Substitutions in a nanobody against ketosteroid isomerase

The target is ketosteroid isomerase: MIQMHQDLLAKAYAAFNTRNIDAALAVMHPDIEWANLMQGGHVHGHEAVRDYWTHQWSIINPHVEPKKFQLDETGQIAVDVHLVVRDLDGNVMEDRMVQHIYIIKDDLIQRMDIKES

The starting nanobody, numbered sequentially along its chain, is: QVQLVETGGGLVQPGGSLRLSCTASGFSVGFGYYNWVRQAPGKGLEWLSSINSLLGTITYADSVKGRFTISRDNAKNTLYLQMNSLQPDDTAVYFCARALGDSRIEGAEYWGQGTQVTVSS

In silico complex, binder last:
Amino acid sequence: MIQMHQDLLAKAYAAFNTRNIDAALAVMHPDIEWANLMQGGHVHGHEAVRDYWTHQWSIINPHVEPKKFQLDETGQIAVDVHLVVRDLDGNVMEDRMVQHIYIIKDDLIQRMDIKES
Amino acid sequence: QVQLVETGGGLVQPGGSLRLSCTASGFSVGFGYYNWVRQAPGKGLEWLSSINSLLGTITYADSVKGRFTISRDNAKNTLYLQMNSLQPDDTAVYFCARALGDSRIEGAEYWGQGTQVTVSS
């Protein structure tokens, strides 16, 4: 169970880092609630995620590297993530660890929250 | 190492002005939420202003709106709080704080040491 969900999440991270929106959406539930790193809150549904990432990548160049996956007592999955945000000229704006908290529904990502580590 | 350092505090007469600076090390002030917060003697923390640095959205507490202005200089990696029309009840330690999300006080991860502002005749 945790291994299958790790594989699902790894696909999402790889898709994000290669800017493959369709591959990322393929592992997301239609009711996806995805944390908005730029404004706070969440975006809802596949079209909103697509629009959010398209806009995000027009103004910054983030990279997210999963380092550790952990199932918590409530059945949520916590992922320790090395976040590097560059501007479009390549200058580092952020280089830190954060935590992504996932809820999986019907073997698809249904929710992602960001916690500051 | 990541760090925030406030400067620019001091003694000022009522009606006077000060500009506080918050200089960042280890990250860019061009990304994240930055807050100015103060603590008057014997009081709790009071949120004053926020900026979403990437998108440029700025908000102010009603108590300082029109008197205080937040701004930044990315080249100096520094945030500012311009404080005008200062009154004795603006006397406090002023902090800058950083969070990834819009959390004002509760979600702030990095805090400066604070700088004292004293408004006294």

Every structure and outcome here is a computer prediction, and no binding has been measured.

Q: The binder's R98, in CDR3, forms a salt bridge with target E94 and lies near the like charge of target R96. Does R98G weaken predicted binding?

A: Yes, greatly, and the candidate has no reliable pose. Glycine removes the salt bridge and loosens the backbone, which probably outweighs any relief from repulsion. The starting design remains the parent sequence.

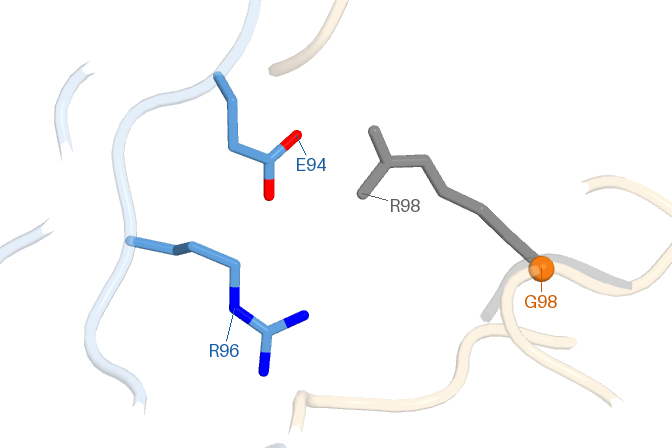
R98G on the parent's pose, with the old side chain gray, the new residue orange, and target E94 and R96 blue. Here and below, any dashes link polar atoms that lie close in one sampled model; the discussion ignores those that don't recur across predictions.

Q: In CDR3, G107 grazes target E116, while E109 rests against that same glutamate and pairs with target R96. Determine whether predicted binding rises after G107N/E109D.

A: No, it falls sharply, and the binder cannot be placed with confidence. The shorter aspartate may miss target R96, though either substitution could be responsible.

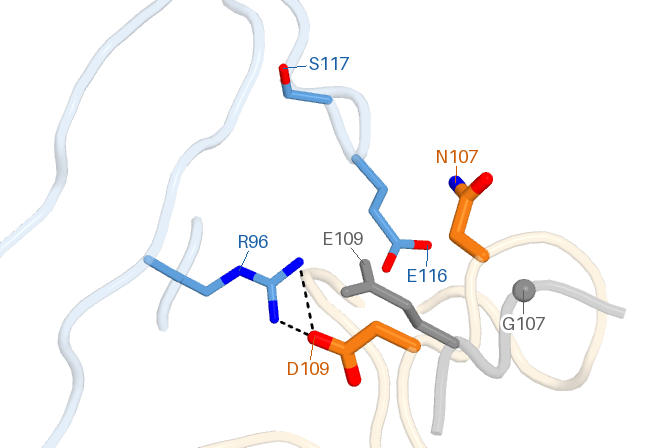
G107N/E109D beside target R96, E116 and S117.

Q: F27, in CDR1, only brushes target M93 and E94. Is predicted binding lower or higher after F27H?

A: Neither; it is essentially the same. Histidine skims those residues and target D95, while binder Y33 loses its packing on target Q39 and binder R98 moves away from target R96. So peripheral a ring probably contributes little. The parent sequence keeps F27.

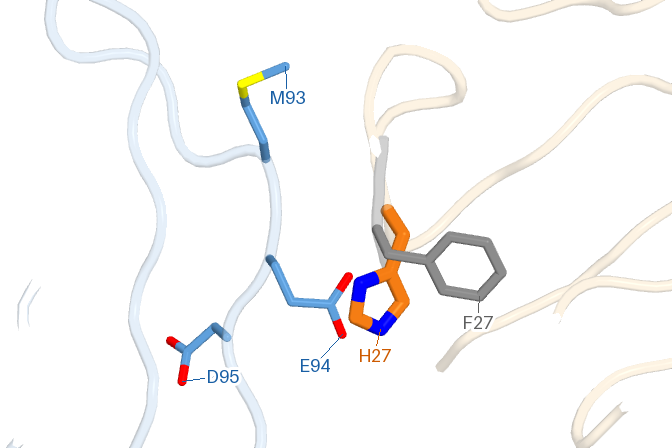
F27H beside target M93, E94 and D95.

Q: Y33, in CDR1, lies against target Q39 and hydrogen-bonds to its backbone. N52, in CDR2, bonds to the backbone of target M38. Does Y33W/N52F weaken modelled binding?

A: Yes, severely, and no dependable pose emerges. Both larger rings lack the original bonding groups and may crowd this target loop.

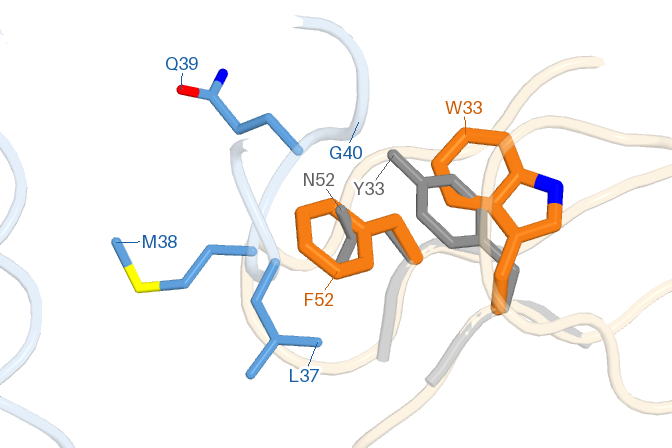
Y33W/N52F on the parent's pose, with target L37, M38, Q39 and G40.

Q: Now take binder N52 alone, with its bond to target M38. Determine whether predicted binding rises after N52V.

A: No, it falls steeply, leaving the pose uncertain. Valine is similar in size, but its side chain cannot hydrogen-bond, which suggests that the amide matters.

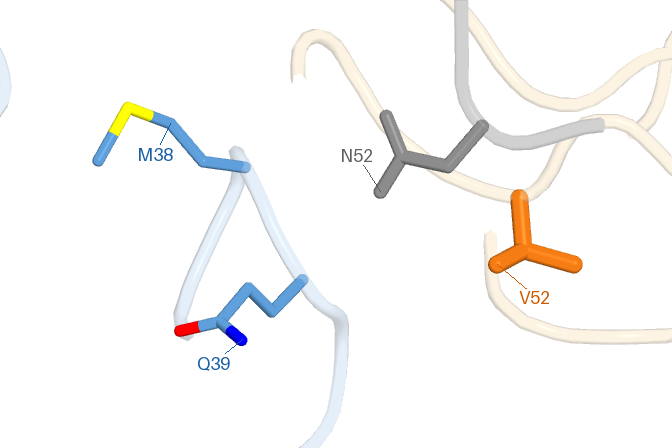
N52V on the parent's pose, with target M38 and Q39.

Q: Y34, in CDR1, makes no consistent contact with the target. Is computed binding lower or higher after Y34M?

A: Lower, and the binder's placement becomes unreliable. The contacts do not explain this, though the tyrosine may support the binder's own loops.

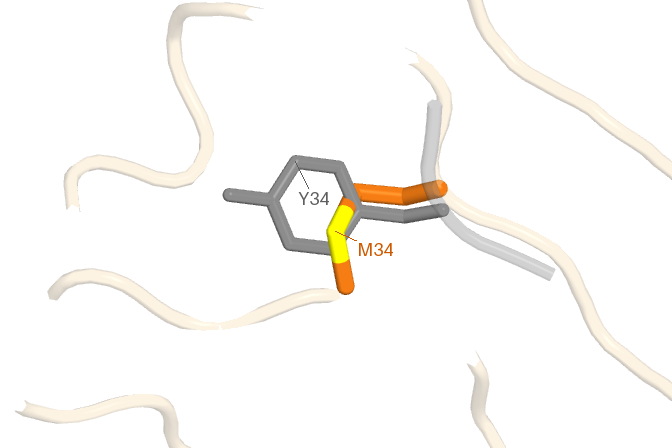
Y34M, with no target residue close enough to draw.

Q: Return to binder R98, paired with target E94 and close to target R96. Does reversing its charge with R98D weaken predicted binding?

A: Yes, by a wide margin, with no convincing pose. Aspartate might attract target R96, but it is short and probably trades the salt bridge for repulsion from target E94.

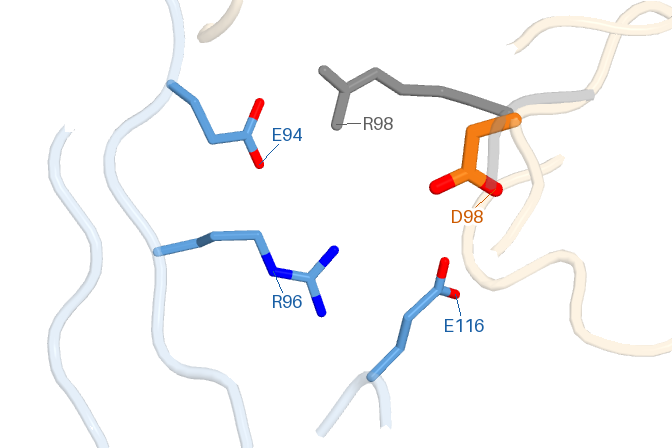
R98D on the parent's pose, with target E94, R96 and E116.

Q: L100, in CDR3, leans on target E116 and hydrogen-bonds to it through its own backbone. Determine whether predicted binding rises after L100F.

A: Yes, it rises greatly. Phenylalanine settles against target L37, L83, E94, R96, V98 and E116. Its broad ring probably fills a patch of hydrophobic side chains and the carbon stems of charged ones better than leucine does.

Binder R98 also gains a hydrogen bond to the backbone of target M93. The gains apparently outweigh losing position 100's backbone bond, binder S28's packing on target M93, and binder Y33's bond and packing with target Q39. L100F enters the parent sequence.

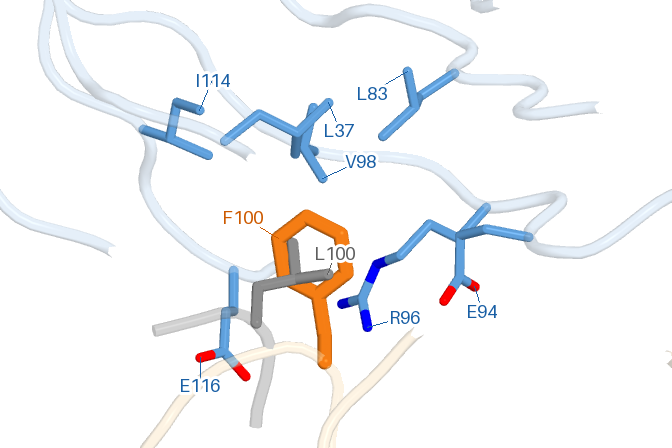
L100F among target L37, L83, E94, R96, V98, I114 and E116.

Q: In CDR2, N52 bonds to the backbone of target M38, and L54 nestles against target M38, I59 and I60. Is expected binding lower or higher after N52G/L54D?

A: Much lower, without a trustworthy pose. The pair removes a hydrogen bond and sets a charge against a hydrophobic surface, and either could be costly.

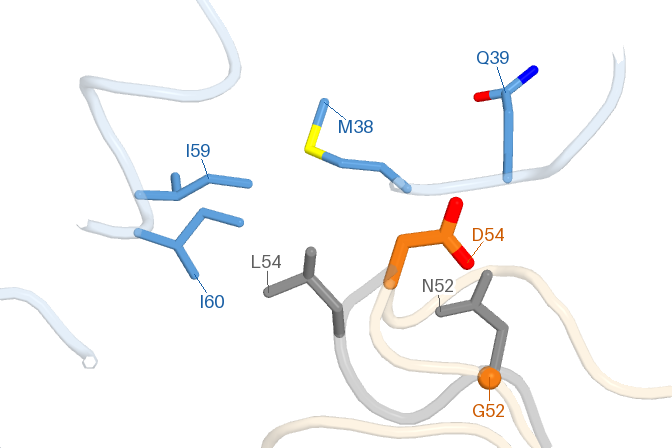
N52G/L54D on the parent's pose, with target M38, Q39, I59 and I60.

Q: Binder N52 reaches the backbone of target M38 with an amide, a group that glutamine shares. Does N52Q weaken predicted binding?

A: Yes, drastically, and the pose is unresolved. The extra carbon probably misplaces the amide, so length seems to matter along with polarity.

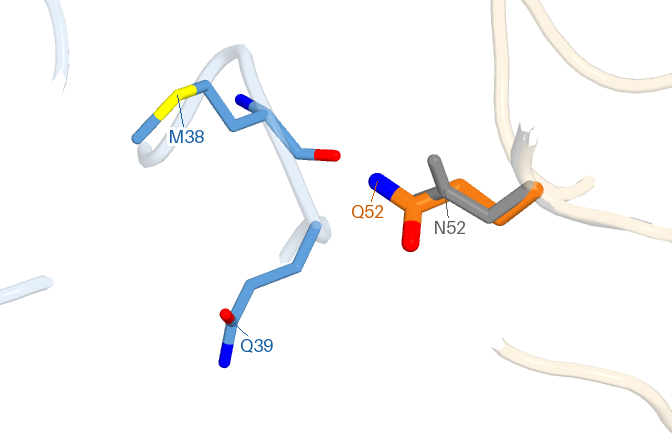
N52Q on the parent's pose, with target M38 and Q39.

Q: F31, in CDR1, covers target L37, V85, M93 and E94, and binder F100 occupies the neighbouring patch around target L83 and V98. Determine whether modelled binding rises after F31D/F100L.

A: No, it falls far, with no reliable placement. Restoring leucine undoes an earlier gain, and aspartate probably suits its largely nonpolar surroundings poorly, although its own cost is not isolated.

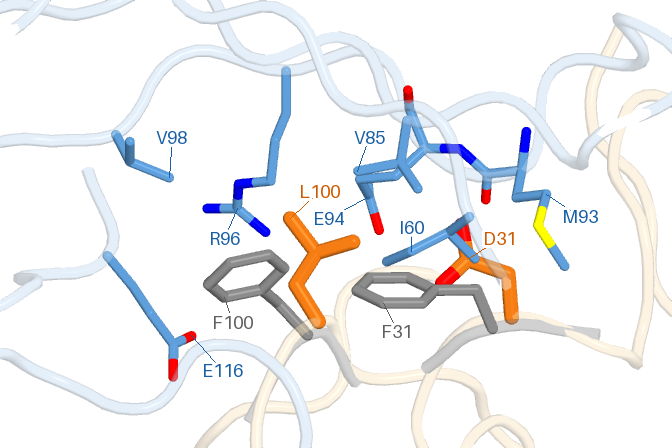
F31D/F100L on the parent's pose, with target I60, V85, M93, E94, R96, V98 and E116.

Q: S28, in CDR1, now just grazes target V92 and M93, while binder L54 sits against target M38, I59 and I60. Is predicted binding lower or higher after S28M/L54Y?

A: Far lower, and no clear pose is found. Both replacements are bulkier, so crowding at either site is plausible.

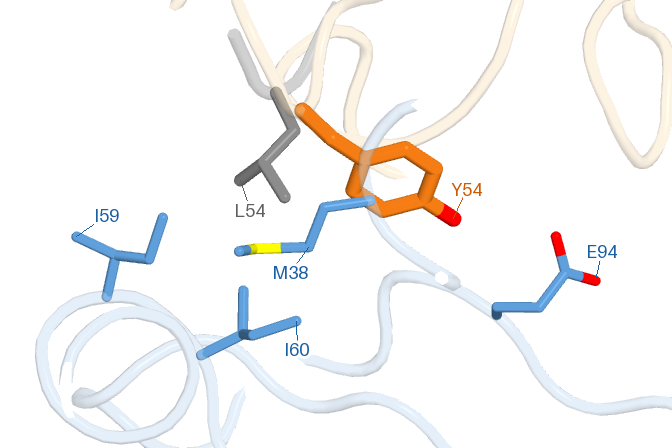
L54Y on the parent's pose, with target M38, I59, I60 and E94.

Q: G30, in CDR1, lightly touches target M93, and S103, in CDR3, skims target E116. Does G30F/S103Y weaken computed binding?

A: Yes, greatly, leaving the pose in doubt. Such slight contacts explain little. The rings may lack room, or CDR1 may need glycine's flexibility.

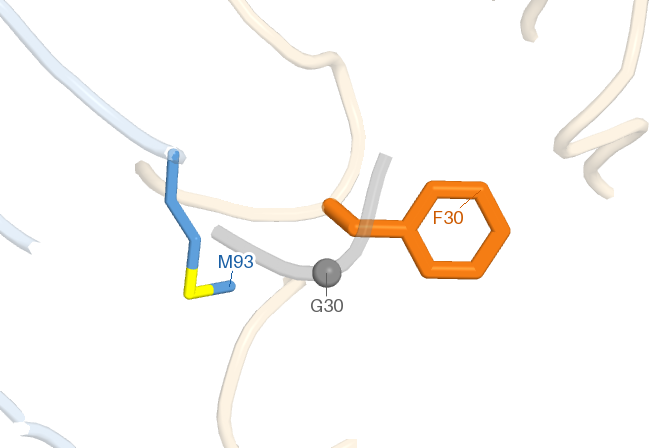
G30F beside target M93.

Q: Binder N52 bonds to the backbone of target M38, and binder R98 holds both target E94 and the backbone of M93. Determine whether predicted binding rises after N52P/R98K.

A: No, it drops sharply, without a dependable pose. Proline removes the amide and constrains the backbone, while lysine keeps the charge but lacks arginine's spread of hydrogen-bond donors. Lysine cannot be judged separately here.

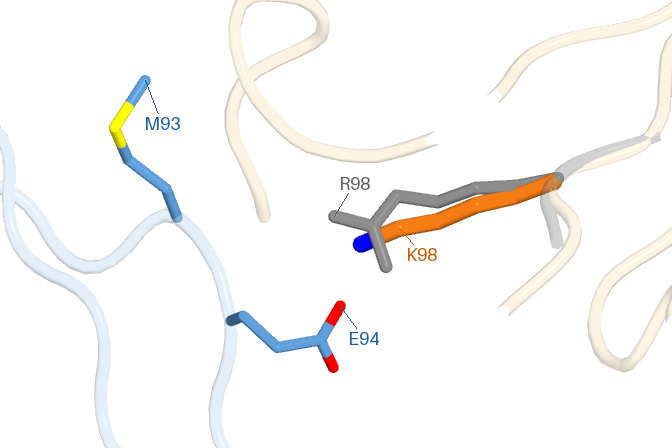
R98K on the parent's pose, with target M93 and E94.

Q: In the parent sequence, binder Y33 now only brushes target M38, Q39 and G40. Is predicted binding lower or higher after Y33S?

A: Much lower. Serine makes no lasting contact, binder F100 loses its packing on target L83 and E94, and binder R98 gives up its bond to target M93 and nears target R96. Binder S28 regains its packing on target M93 and binder Y110 bonds to target R96, apparently without compensating. The tyrosine may help position the rest of the interface.

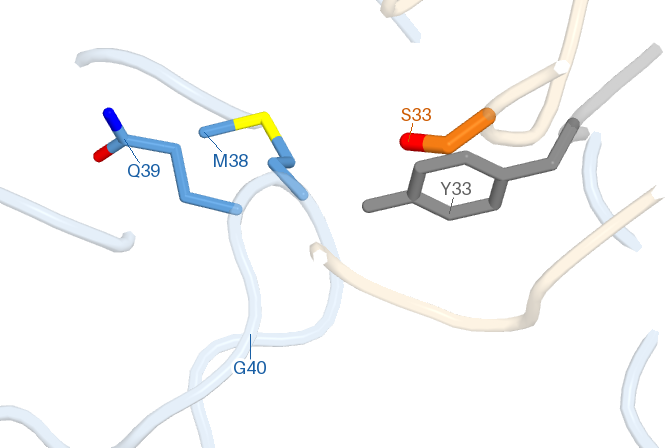
Y33S beside target M38, Q39 and G40.

Q: Binder R98 has a salt bridge to target E94 and a hydrogen bond to the backbone of target M93. Does R98N weaken modelled binding?

A: Yes, severely, and the binder finds no settled placement. Asparagine can donate hydrogen bonds, but it lacks the charge and reach that this position appears to need.

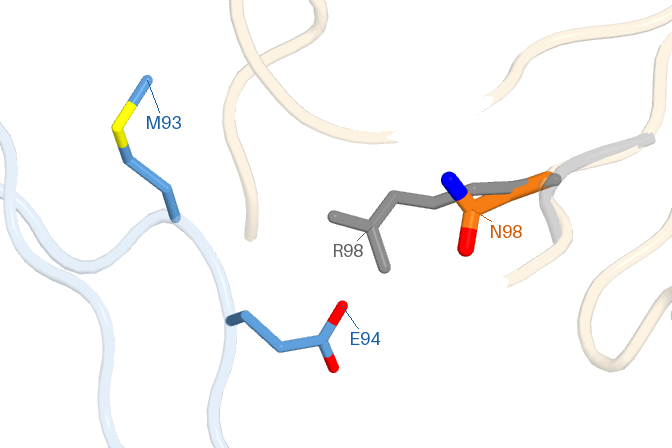
R98N on the parent's pose, with target M93 and E94.

Q: Binder Y33 skims the target loop from M38 to G40, while binder R98 engages target M93 and E94. Determine whether predicted binding rises after Y33F/R98E.

A: No, it falls steeply, with no convincing pose. Repulsion from target E94 would fit the result for R98D, but the loss of the tyrosine hydroxyl may also contribute.

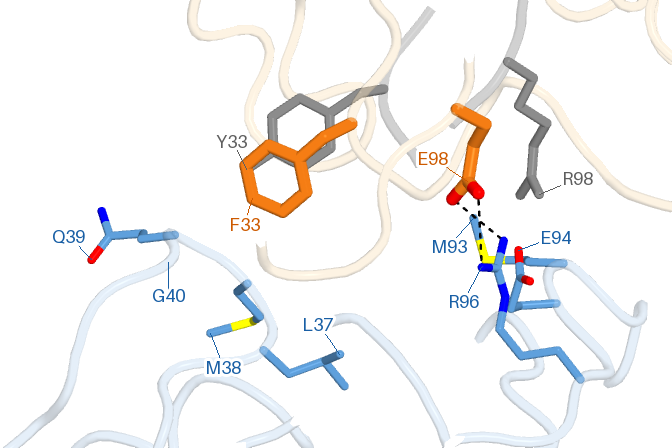
Y33F/R98E with target L37, M38, Q39, G40, M93, E94 and R96.

Q: G101 and G107, both in CDR3, make only glancing contact with target E116. Is predicted binding lower or higher after G101L/G107N?

A: Higher. Binder L101 rests on target I114 and E116, while N107 has no consistent target contact. Binder Y33 regains its bond to the backbone of target Q39. Against that, binder R98 loses its bond to target M93 and approaches target R96, and binder E109 nears the like charge of target E94.

Leucine plausibly extends the nonpolar contact beside F100, although neither substitution is tested alone. The tolerance of N107 here hints that E109D caused the earlier loss, albeit in a different background. Both G101L and G107N join the parent sequence.

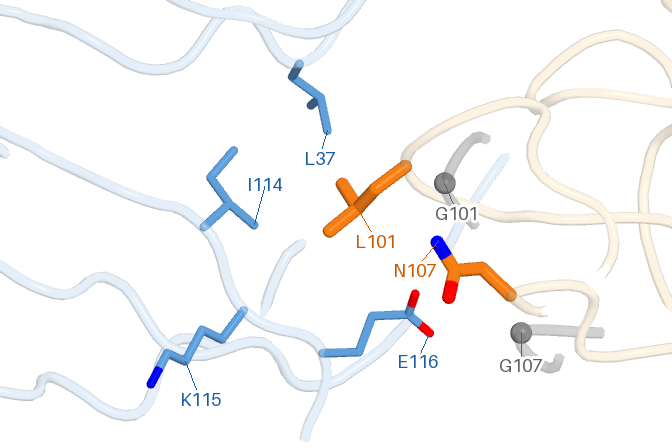
G101L/G107N with target L37, I114, K115 and E116.

Q: Binder S28 again lies against target M93, and binder F100 contacts target L37, L83, E94, R96, V98 and E116. Does S28W/F100E weaken predicted binding?

A: Yes, greatly, and the pose becomes unreliable. Glutamate probably forfeits the ring's packing while bringing negative charge near target E94 and E116, and tryptophan may add crowding. Neither is kept.

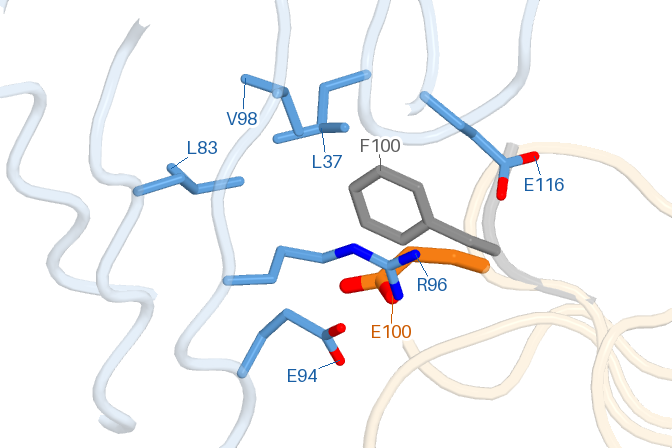
F100E on the parent's pose, with target L37, L83, E94, R96, V98 and E116.

The best candidate overall carries L100F/G101L/G107N. It has a confidently modelled interface and is predicted to bind far better than the starting design.

Its sequence is: QVQLVETGGGLVQPGGSLRLSCTASGFSVGFGYYNWVRQAPGKGLEWLSSINSLLGTITYADSVKGRFTISRDNAKNTLYLQMNSLQPDDTAVYFCARAFLDSRIENAEYWGQGTQVTVSS

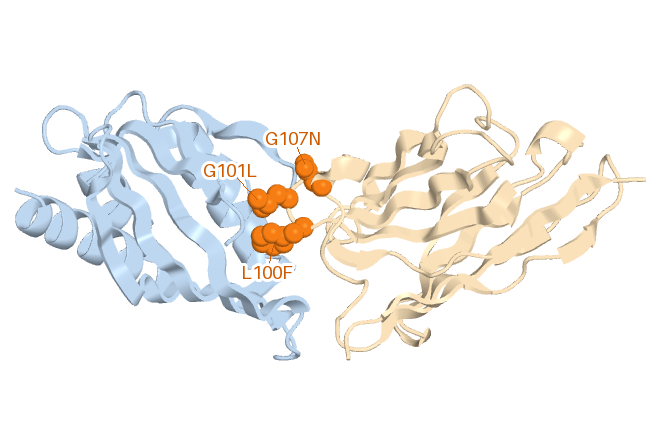
The final complex, with the target pale blue, the binder pale orange, and side chains that differ from the start as orange spheres.

What, then, does this target want from a binder? The predictions favor an aromatic ring at binder position 100, where phenylalanine meets target L37, L83 and V98. Beside it, leucine at 101 reaches target I114, a change favored in combination with N107. Binder F31, L54 and L55 supply further nonpolar contact, though none is tested alone.

Among the binder's polar residues, the predictions favor arginine at 98 to pair with target E94, and asparagine at 52 to bond to the backbone of target M38. They also favor tyrosine at 33 by target Q39, tyrosine at 34 despite its lack of steady contact, and, less certainly, glutamate at 109 opposite target R96.

They disfavor short or acidic residues at 98, a longer or nonpolar side chain at 52, and serine at 33. On the weaker evidence of paired substitutions, they also argue against acids at 31, 54 and 100, and against added bulk at 28, 30, 54 and 103.